The target is a bacterial DUF1952 domain-containing protein, or possibly one domain of it, and the binder is a nanobody.

Target sequence: MDRGSKRPSRRTIVREMRGIPFFLLREYLEELGGTATRDDRVEGPGWRADLERMEPFRIGSLSVGQTKITLEMEDHLVDDFMERFSLKTLRAGA

Starting nanobody: EVQLVESGGGLVQAGGSLRLSCVASGITISTSAMAWYRQPPGNERDWVATIYKDRIDYADSVKGRFTVSRDNAKNTLYLQMNSLEPEDTATYYCWDELKGIWGQGTLVTVSS

In silico complex, binder last:
């Protein structure tokens, strides 16, 4: 049995999400298979998401939340994960 | 029409306490995402705390000193502020994150 310490390559993906509340993004990441290990971090198999509140974006007299998401994940997960993540955030951002 | 009205601000000595209130109309606080923000003089609005369903999140700078609660019968959000420090001086705003609506703010001044 090979006991090498090789790990799959990982990518970092940064997105600034507008119009979706911080807690809702955290909930979506949990629905994608993650567990919140901190208030601002969700971890799943082969991936981790860090969330950072940004200043709310003003639209006239209203404001919408802005959250920076930093995803660190194994390369082979990226296409499927980002597709599923985009679907959740598109519906919330409608 | 949705409206949020903050109250309870004032002048307090360091180490003191205040309780802020945010009375809502046109929305139901218990089903919304409600937040407290504060804007120190000459600075940007900083996030303080958020309550949604059973989850409450606090900024690190206020953990252990500030407590968020709600009274659903009065449709009112509260911020209990203890062990106040001069750097807590700010205008405090209530925000309905789902509707995007801010209150007018209430000024808290903490003197040393």
């Amino acid at each position: 049995m090979d006991r090498g310490s090789k790990r799959p390559s990982r990518r970092t993906i940064v997105r600034e999400m507008r119009g979706i509340p911080f807690f809702l993004l955290r909930e979506y990441l949990e629905e994608l298979g993650g567990t919140a290990t901190r208030d601002d971090r969700v971890e799943g198999p082969g991936w981790r998401a860090d969330l950072e509140r940004m200043e709310p974006f003003r639209i006239g007299s209203l404001s919408v939340g802005q959250t920076k998401i930093t995803l660190e994940m194994e390369d082979h997960l990226v296409d499927d994960f980002m597709e599923r993540f985009s679907l959740k955030t598109l519906r919330a951002g409608a | 029409e949705v409206q949020l009205v903050e109250s309870g601000g004032g002048l307090v000595q360091a180490g003191g306490s205040l309780r802020l209130s945010c009375v809502a109309s046109g929305i139901t606080i218990s089903t919304s995402a409600m937040a407290w923000y504060r804007q120190p003089p000459g600075n940007e609005r900083d996030w303080v705390a958020t309550i949604y369903k059973d989850r409450i999140d606090y900024a690190d700078s206020v953990k252990g000193r500030f407590t968020v609660s709600r009274d659903n019968a009065k449709n009112t959000l509260y911020l209990q502020m203890n062990s106040l420090e001069p750097e807590d001086t700010a205008t405090y705003y209530c925000w309905d994150e789902l509707k995007g609506i801010w209150g007018q703010g209430t000024l808290v001044t903490v003197s040393s």

Numbering runs sequentially along each chain and follows no antibody scheme. The site on the target has two parts. One is a helix carrying F23, R26, E27 and E30, with P21 just before it and D39 nearby. The other is a stretch of strand and loop from R53 to G65. The nanobody's CDR1 and CDR2 face the helix, its framework meets the strand region, and CDR3 reaches both.

All structures and outcomes here are a structural model's predictions, plausible but untested by experiment. Each mutant is built on and compared with the reference, meaning the best design so far.

## Mutant 1: R55T+D57N+G100S

In CDR2, R55 forms a salt bridge with target E30, and D57 another with target R26. In CDR3, G100 makes a backbone hydrogen bond to target S63. With R55T+D57N+G100S in place, the binder is predicted to underperform the reference by a wide margin. No reliable pose emerges. Neutralizing both bridging residues is a plausible cause, though the serine may contribute.

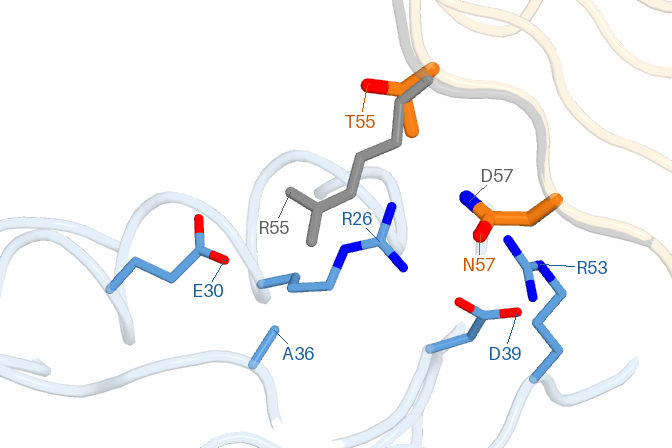
D57N and R55T are laid onto the earlier pose, with old side chains gray, new ones orange, and target R26, E30, A36, D39 and R53 blue. Here and below, any dashes link polar atoms that lie close in one sampled model; the text goes by what most predictions agree on, which may be fewer bonds.

## Mutant 2: L98V

L98 in CDR3 grazes target P21 and F23. The predicted effect of L98V on binding, judged against the reference, is a reduction. Valine still brushes P21 but no longer reaches F23, so in this setting the shorter side chain probably gives up a little hydrophobic contact.

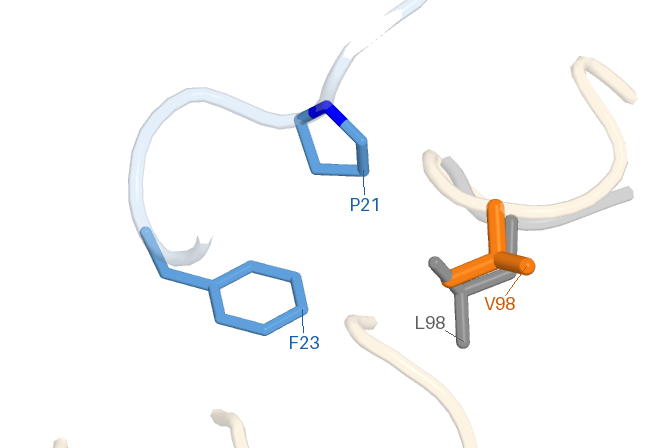
L98V is shown beside target P21 and F23.

## Mutant 3: E97F+G100N

Binder E97 rests on target P21, while G100 pairs with the backbone of target S63. Per the model, E97F+G100N probably lowers affinity. The pose is too uncertain to show contacts. The ring may be too bulky, or asparagine may disturb a backbone shape that glycine adopts easily.

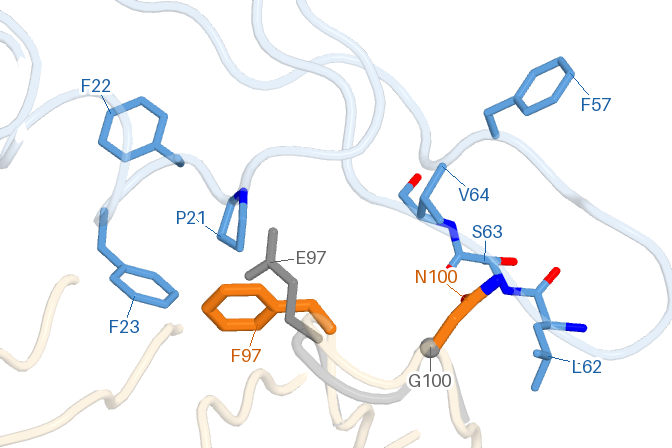
E97F+G100N is overlaid on the earlier pose near target P21, F23, L62 and S63.

## Mutant 4: A33E

A33 in CDR1 sits against target F23. The model flags A33E for a possible large loss of affinity, and cannot place the binder with confidence. I suspect that a longer, charged side chain has neither room nor adequate solvation beside that aromatic ring.

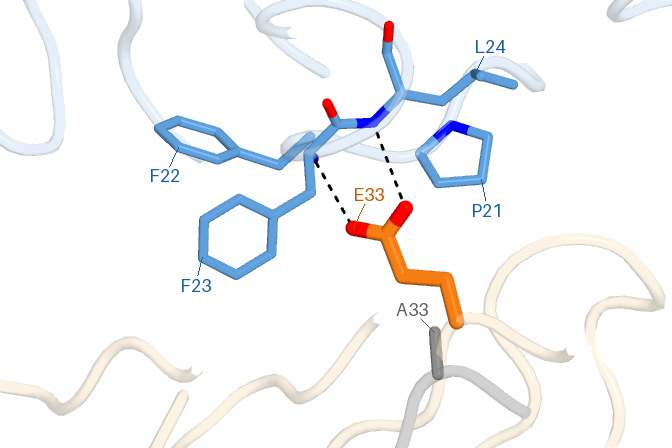
A33E is shown with target P21, F22, F23 and L24.

## Mutant 5: S30R+I101Y

S30 in CDR1 has no persistent target contact, and I101 in CDR3 only skims target L62. If S30R+I101Y is introduced, binding is expected to improve, and this becomes the reference. Y101 now packs against L62, binder E97 gains contact with target F23, and R30 finds no steady partner. Better coverage of the leucine could explain the gain, but neither mutation is tested alone.

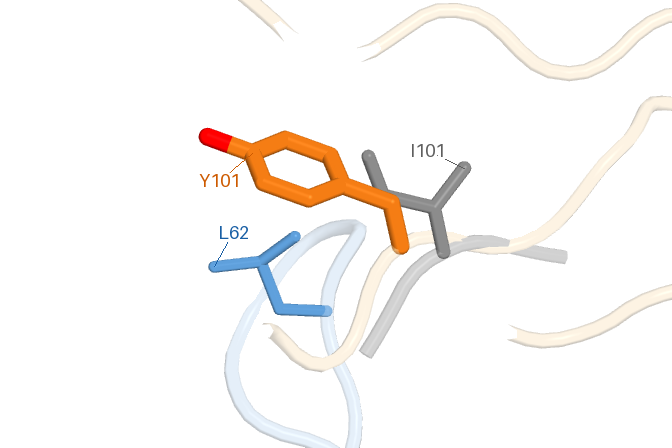
I101Y is shown next to target L62.

## Mutant 6: Y52H

Y52 in CDR2 lies against target F23. Versus the reference, the Y52H mutant is predicted to be the stronger binder, so H52 is carried forward with R30 and Y101. Histidine lies against the same ring, and the contacts do not explain the gain. A smaller polar ring may simply fit this part of the helix better.

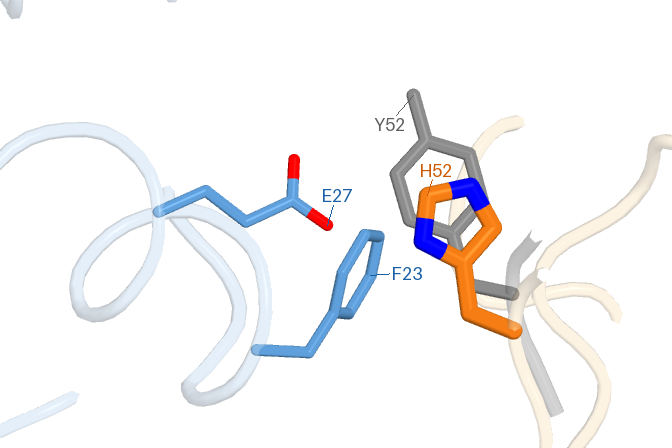
Y52H is shown with target F23 and E27.

## Mutant 7: H52Y+R55K

Binder H52 touches target F23, while R55 runs along target R26 and bridges to E30. With H52Y+R55K in place, the binder is predicted to fall far short of the reference.

Tyrosine keeps F23, adds target L24 and hydrogen-bonds to target E27. Lysine lies on F23 and R26 but misses E30. The neighbours rearrange too: binder A33 moves from target F23 to P21, and binder T50 and D57 settle on F23. The salt bridges from binder D57 to target R26 and from binder K63 to target D39 disappear. The new contacts apparently cannot repay the broken charge network, though undoing Y52H probably costs something as well.

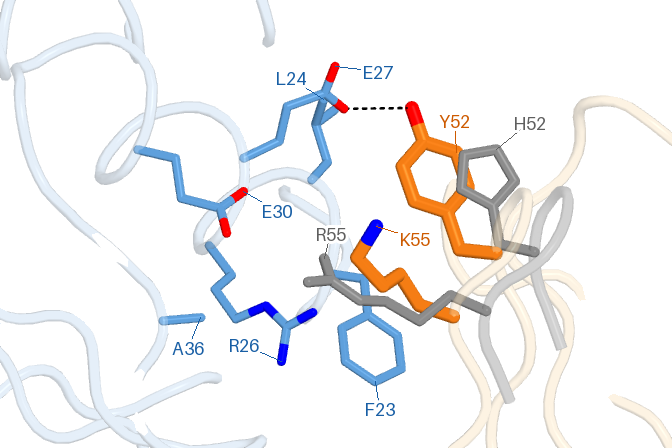
H52Y+R55K is shown against target F23, L24, R26, E27 and E30.

## Mutant 8: D57N+L98F+G100A

In the reference, binder D57 pairs with target R26, L98 now sits on target F23, and G100 bonds to target S63. The computed effect of D57N+L98F+G100A on binding is a large reduction. Without a dependable pose, I cannot separate the lost charge from the added bulk in CDR3.

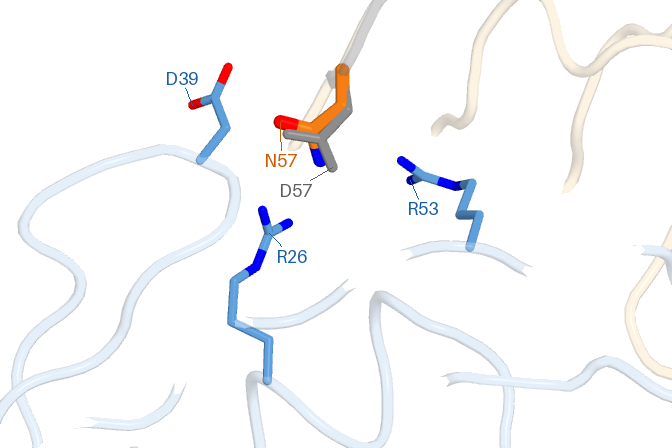
D57N is overlaid on the earlier pose with target R26, D39 and R53.

## Mutant 9: E97Y+G100P+Y101W

Within CDR3, E97 lightly contacts target P21 and F23, G100 bonds to target S63, and Y101 covers target L62. Per the model, E97Y+G100P+Y101W probably lowers affinity sharply. The binding geometry is unresolved. Proline is a natural suspect, since it restricts the backbone and lacks an amide hydrogen, but two larger side chains arrive with it.

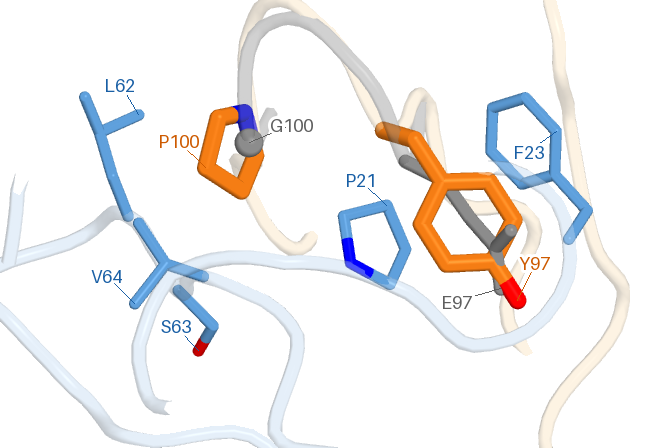
E97Y and G100P are laid onto the earlier pose beside target P21, F23, L62, S63 and V64.

## Mutant 10: H52A+W95Y

Binder H52 meets target F23, and W95 in CDR3 spreads across target P56, S63 and V64. H52A+W95Y is flagged for a possible large drop in predicted affinity. No convincing complex results. Both side chains shrink, which may loosen packing on both parts of the site at once.

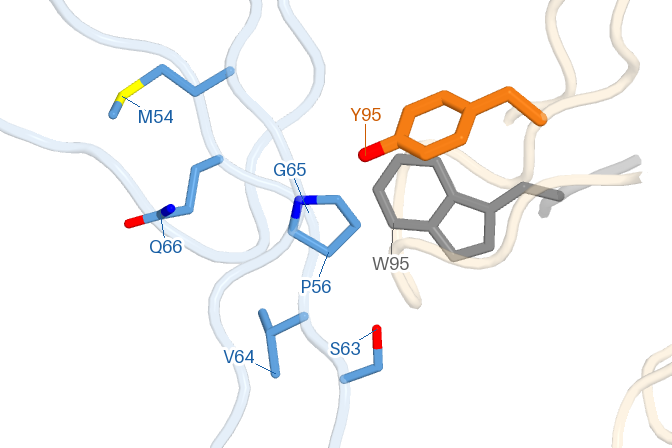
W95Y is shown among target P56, S63, V64 and G65.

## Mutant 11: H52L+Y101T

The rings of binder H52 and Y101 contact target F23 and L62, respectively. If H52L+Y101T is introduced, binding is expected to weaken greatly. The new contacts are uncertain. Leucine may fit F23 less well than a flat ring does, and threonine may be too small and polar to cover L62.

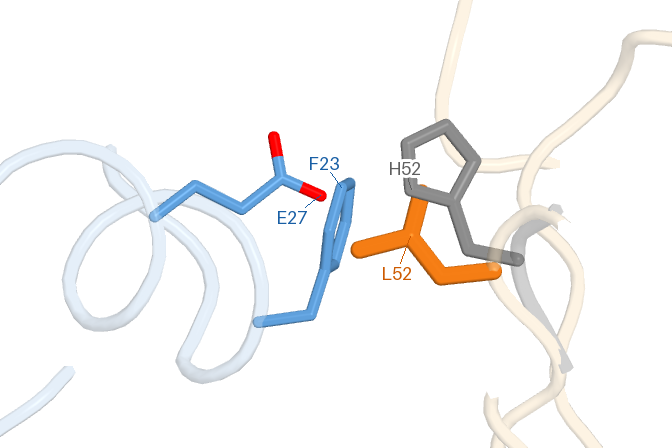
H52L is overlaid on the earlier pose near target F23 and E27.

## Mutant 12: D57E+Y101W

Binder D57 bridges to target R26 while lying near the like-charged target D39, and Y101 rests on target L62. Versus the reference, D57E+Y101W is predicted to be much the weaker binder. It has no trustworthy pose. Charge and aromatic character are both conserved, so extra size at one or both positions is the likely difficulty.

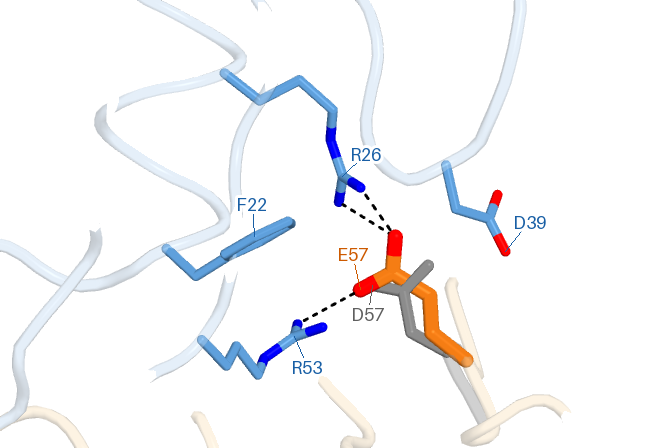
D57E is shown with target F22, R26, D39 and R53.

## Mutant 13: H52V+R55E+E97L

Binder H52 leans on target F23, R55 pairs with target E30, and E97 grazes target P21 and F23. With H52V+R55E+E97L in place, the modelled binder badly underperforms the reference. Its placement is unclear. The charge reversal would set an acid opposite E30, a plausible penalty on top of any from the other mutations.

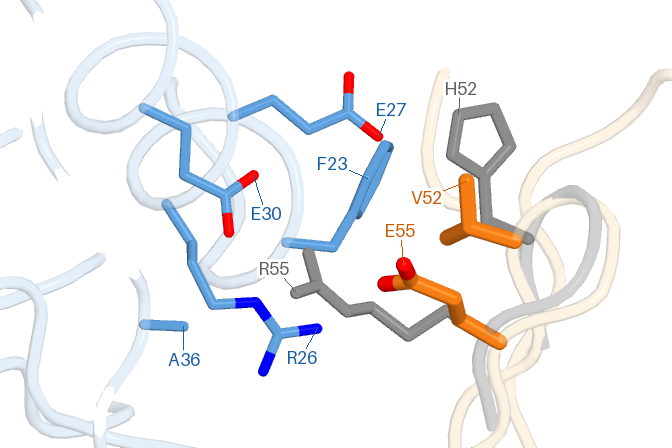
R55E and H52V are laid onto the earlier pose by target F23, R26, E27 and E30.

## Mutant 14: H52F+W95L+G100V

Binder H52 contacts target F23, while W95 and G100 hold the target strand around S63. The predicted effect of H52F+W95L+G100V on binding is a steep reduction. There is no firm pose to inspect. Losing the broad indole and putting a branched residue in place of glycine could both unsettle the strand contact, while the phenylalanine's share is unknown.

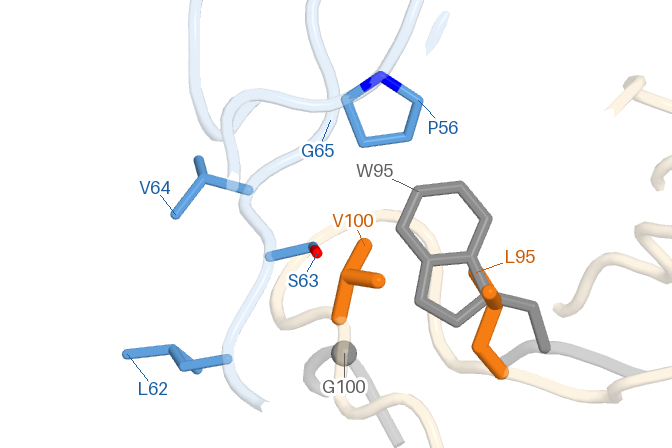
G100V and W95L are shown with target P56, L62, S63, V64 and G65.

## Mutant 15: D57E+K99R

Binder D57 pairs with target R26, and K99 in CDR3 just reaches target L62. Per the model, D57E+K99R probably lowers affinity.

R99 remains a glancing contact. E57 bridges to target R26 and R53 but presses against target D39. Binder R55 switches from target E30 to D39, which loses its bridge to binder K63, while binder W95 and E97 pick up target G65 and P21. The longer acid may displace the charge network enough to outweigh its added salt bridge.

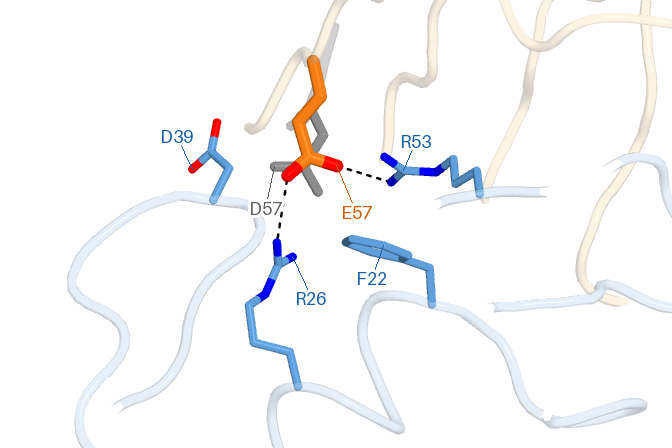
D57E is shown amid target F22, R26, D39 and R53.

## Mutant 16: M34I+L98V+Y101I

M34 in CDR1 makes no lasting target contact, while binder L98 and Y101 sit on target F23 and L62. The model flags M34I+L98V+Y101I for a possible affinity gain, and it replaces the reference.

V98 and I101 keep those contacts. Binder D57 adds a salt bridge to target R53 and touches target D39, W95 extends to target G65, and binder K63 loses its bridge to D39. Valine thus reaches F23 here, which it failed to do in mutant 2. I34 or the earlier mutations may seat the loops differently, but no single change can take the credit.

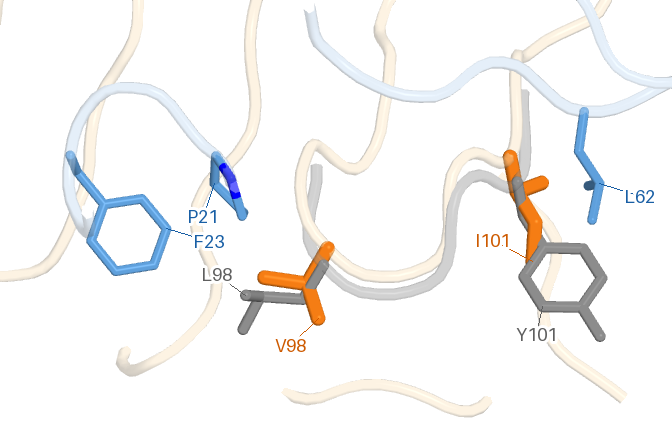
L98V and Y101I are shown with target P21, F23 and L62.

## The resulting design

Mutant 16 is the best design overall, predicted to bind far better than the start. It carries S30R+M34I+Y52H+L98V, with position 101 back at isoleucine.

Final nanobody: EVQLVESGGGLVQAGGSLRLSCVASGITIRTSAIAWYRQPPGNERDWVATIHKDRIDYADSVKGRFTVSRDNAKNTLYLQMNSLEPEDTATYYCWDEVKGIWGQGTLVTVSS

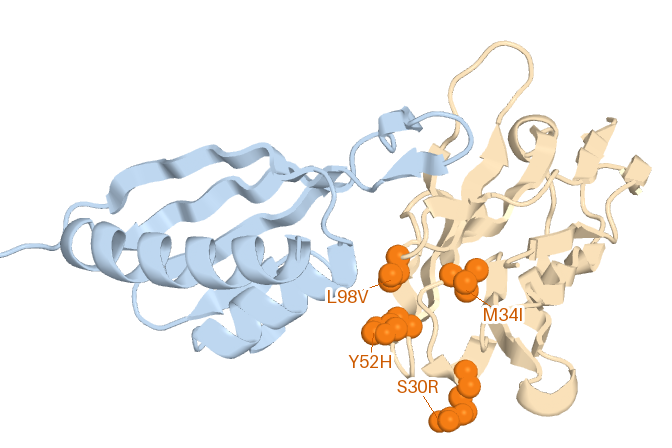
The final complex has the target pale blue, the binder pale orange, and side chains that differ from the start as orange spheres.

## What this target wants

Around target F23, the predictions favor compact binder side chains: alanine at 33, histidine over tyrosine at 52, and an aliphatic residue at 98 that reaches the ring. Beside these they favor charges of the right length, with binder R55 meeting target E30 and binder D57 meeting target R26 and R53.

Along the strand region, the favored design keeps W95 across target P56 and S63 to G65, and G100 bonded to the S63 backbone. Framework Y37, W47 and W102 add aromatic packing, though they are never varied. Either isoleucine or tyrosine at binder 101 can cover target L62.

The predictions argue most directly against glutamate at binder 33. Every mutant altering binder 55, 57, 95, 97 or 100, or placing tryptophan or threonine at 101, also fares worse, although these always come with other mutations. Even conservative swaps deserve caution, since an added contact can come at the expense of an existing salt bridge.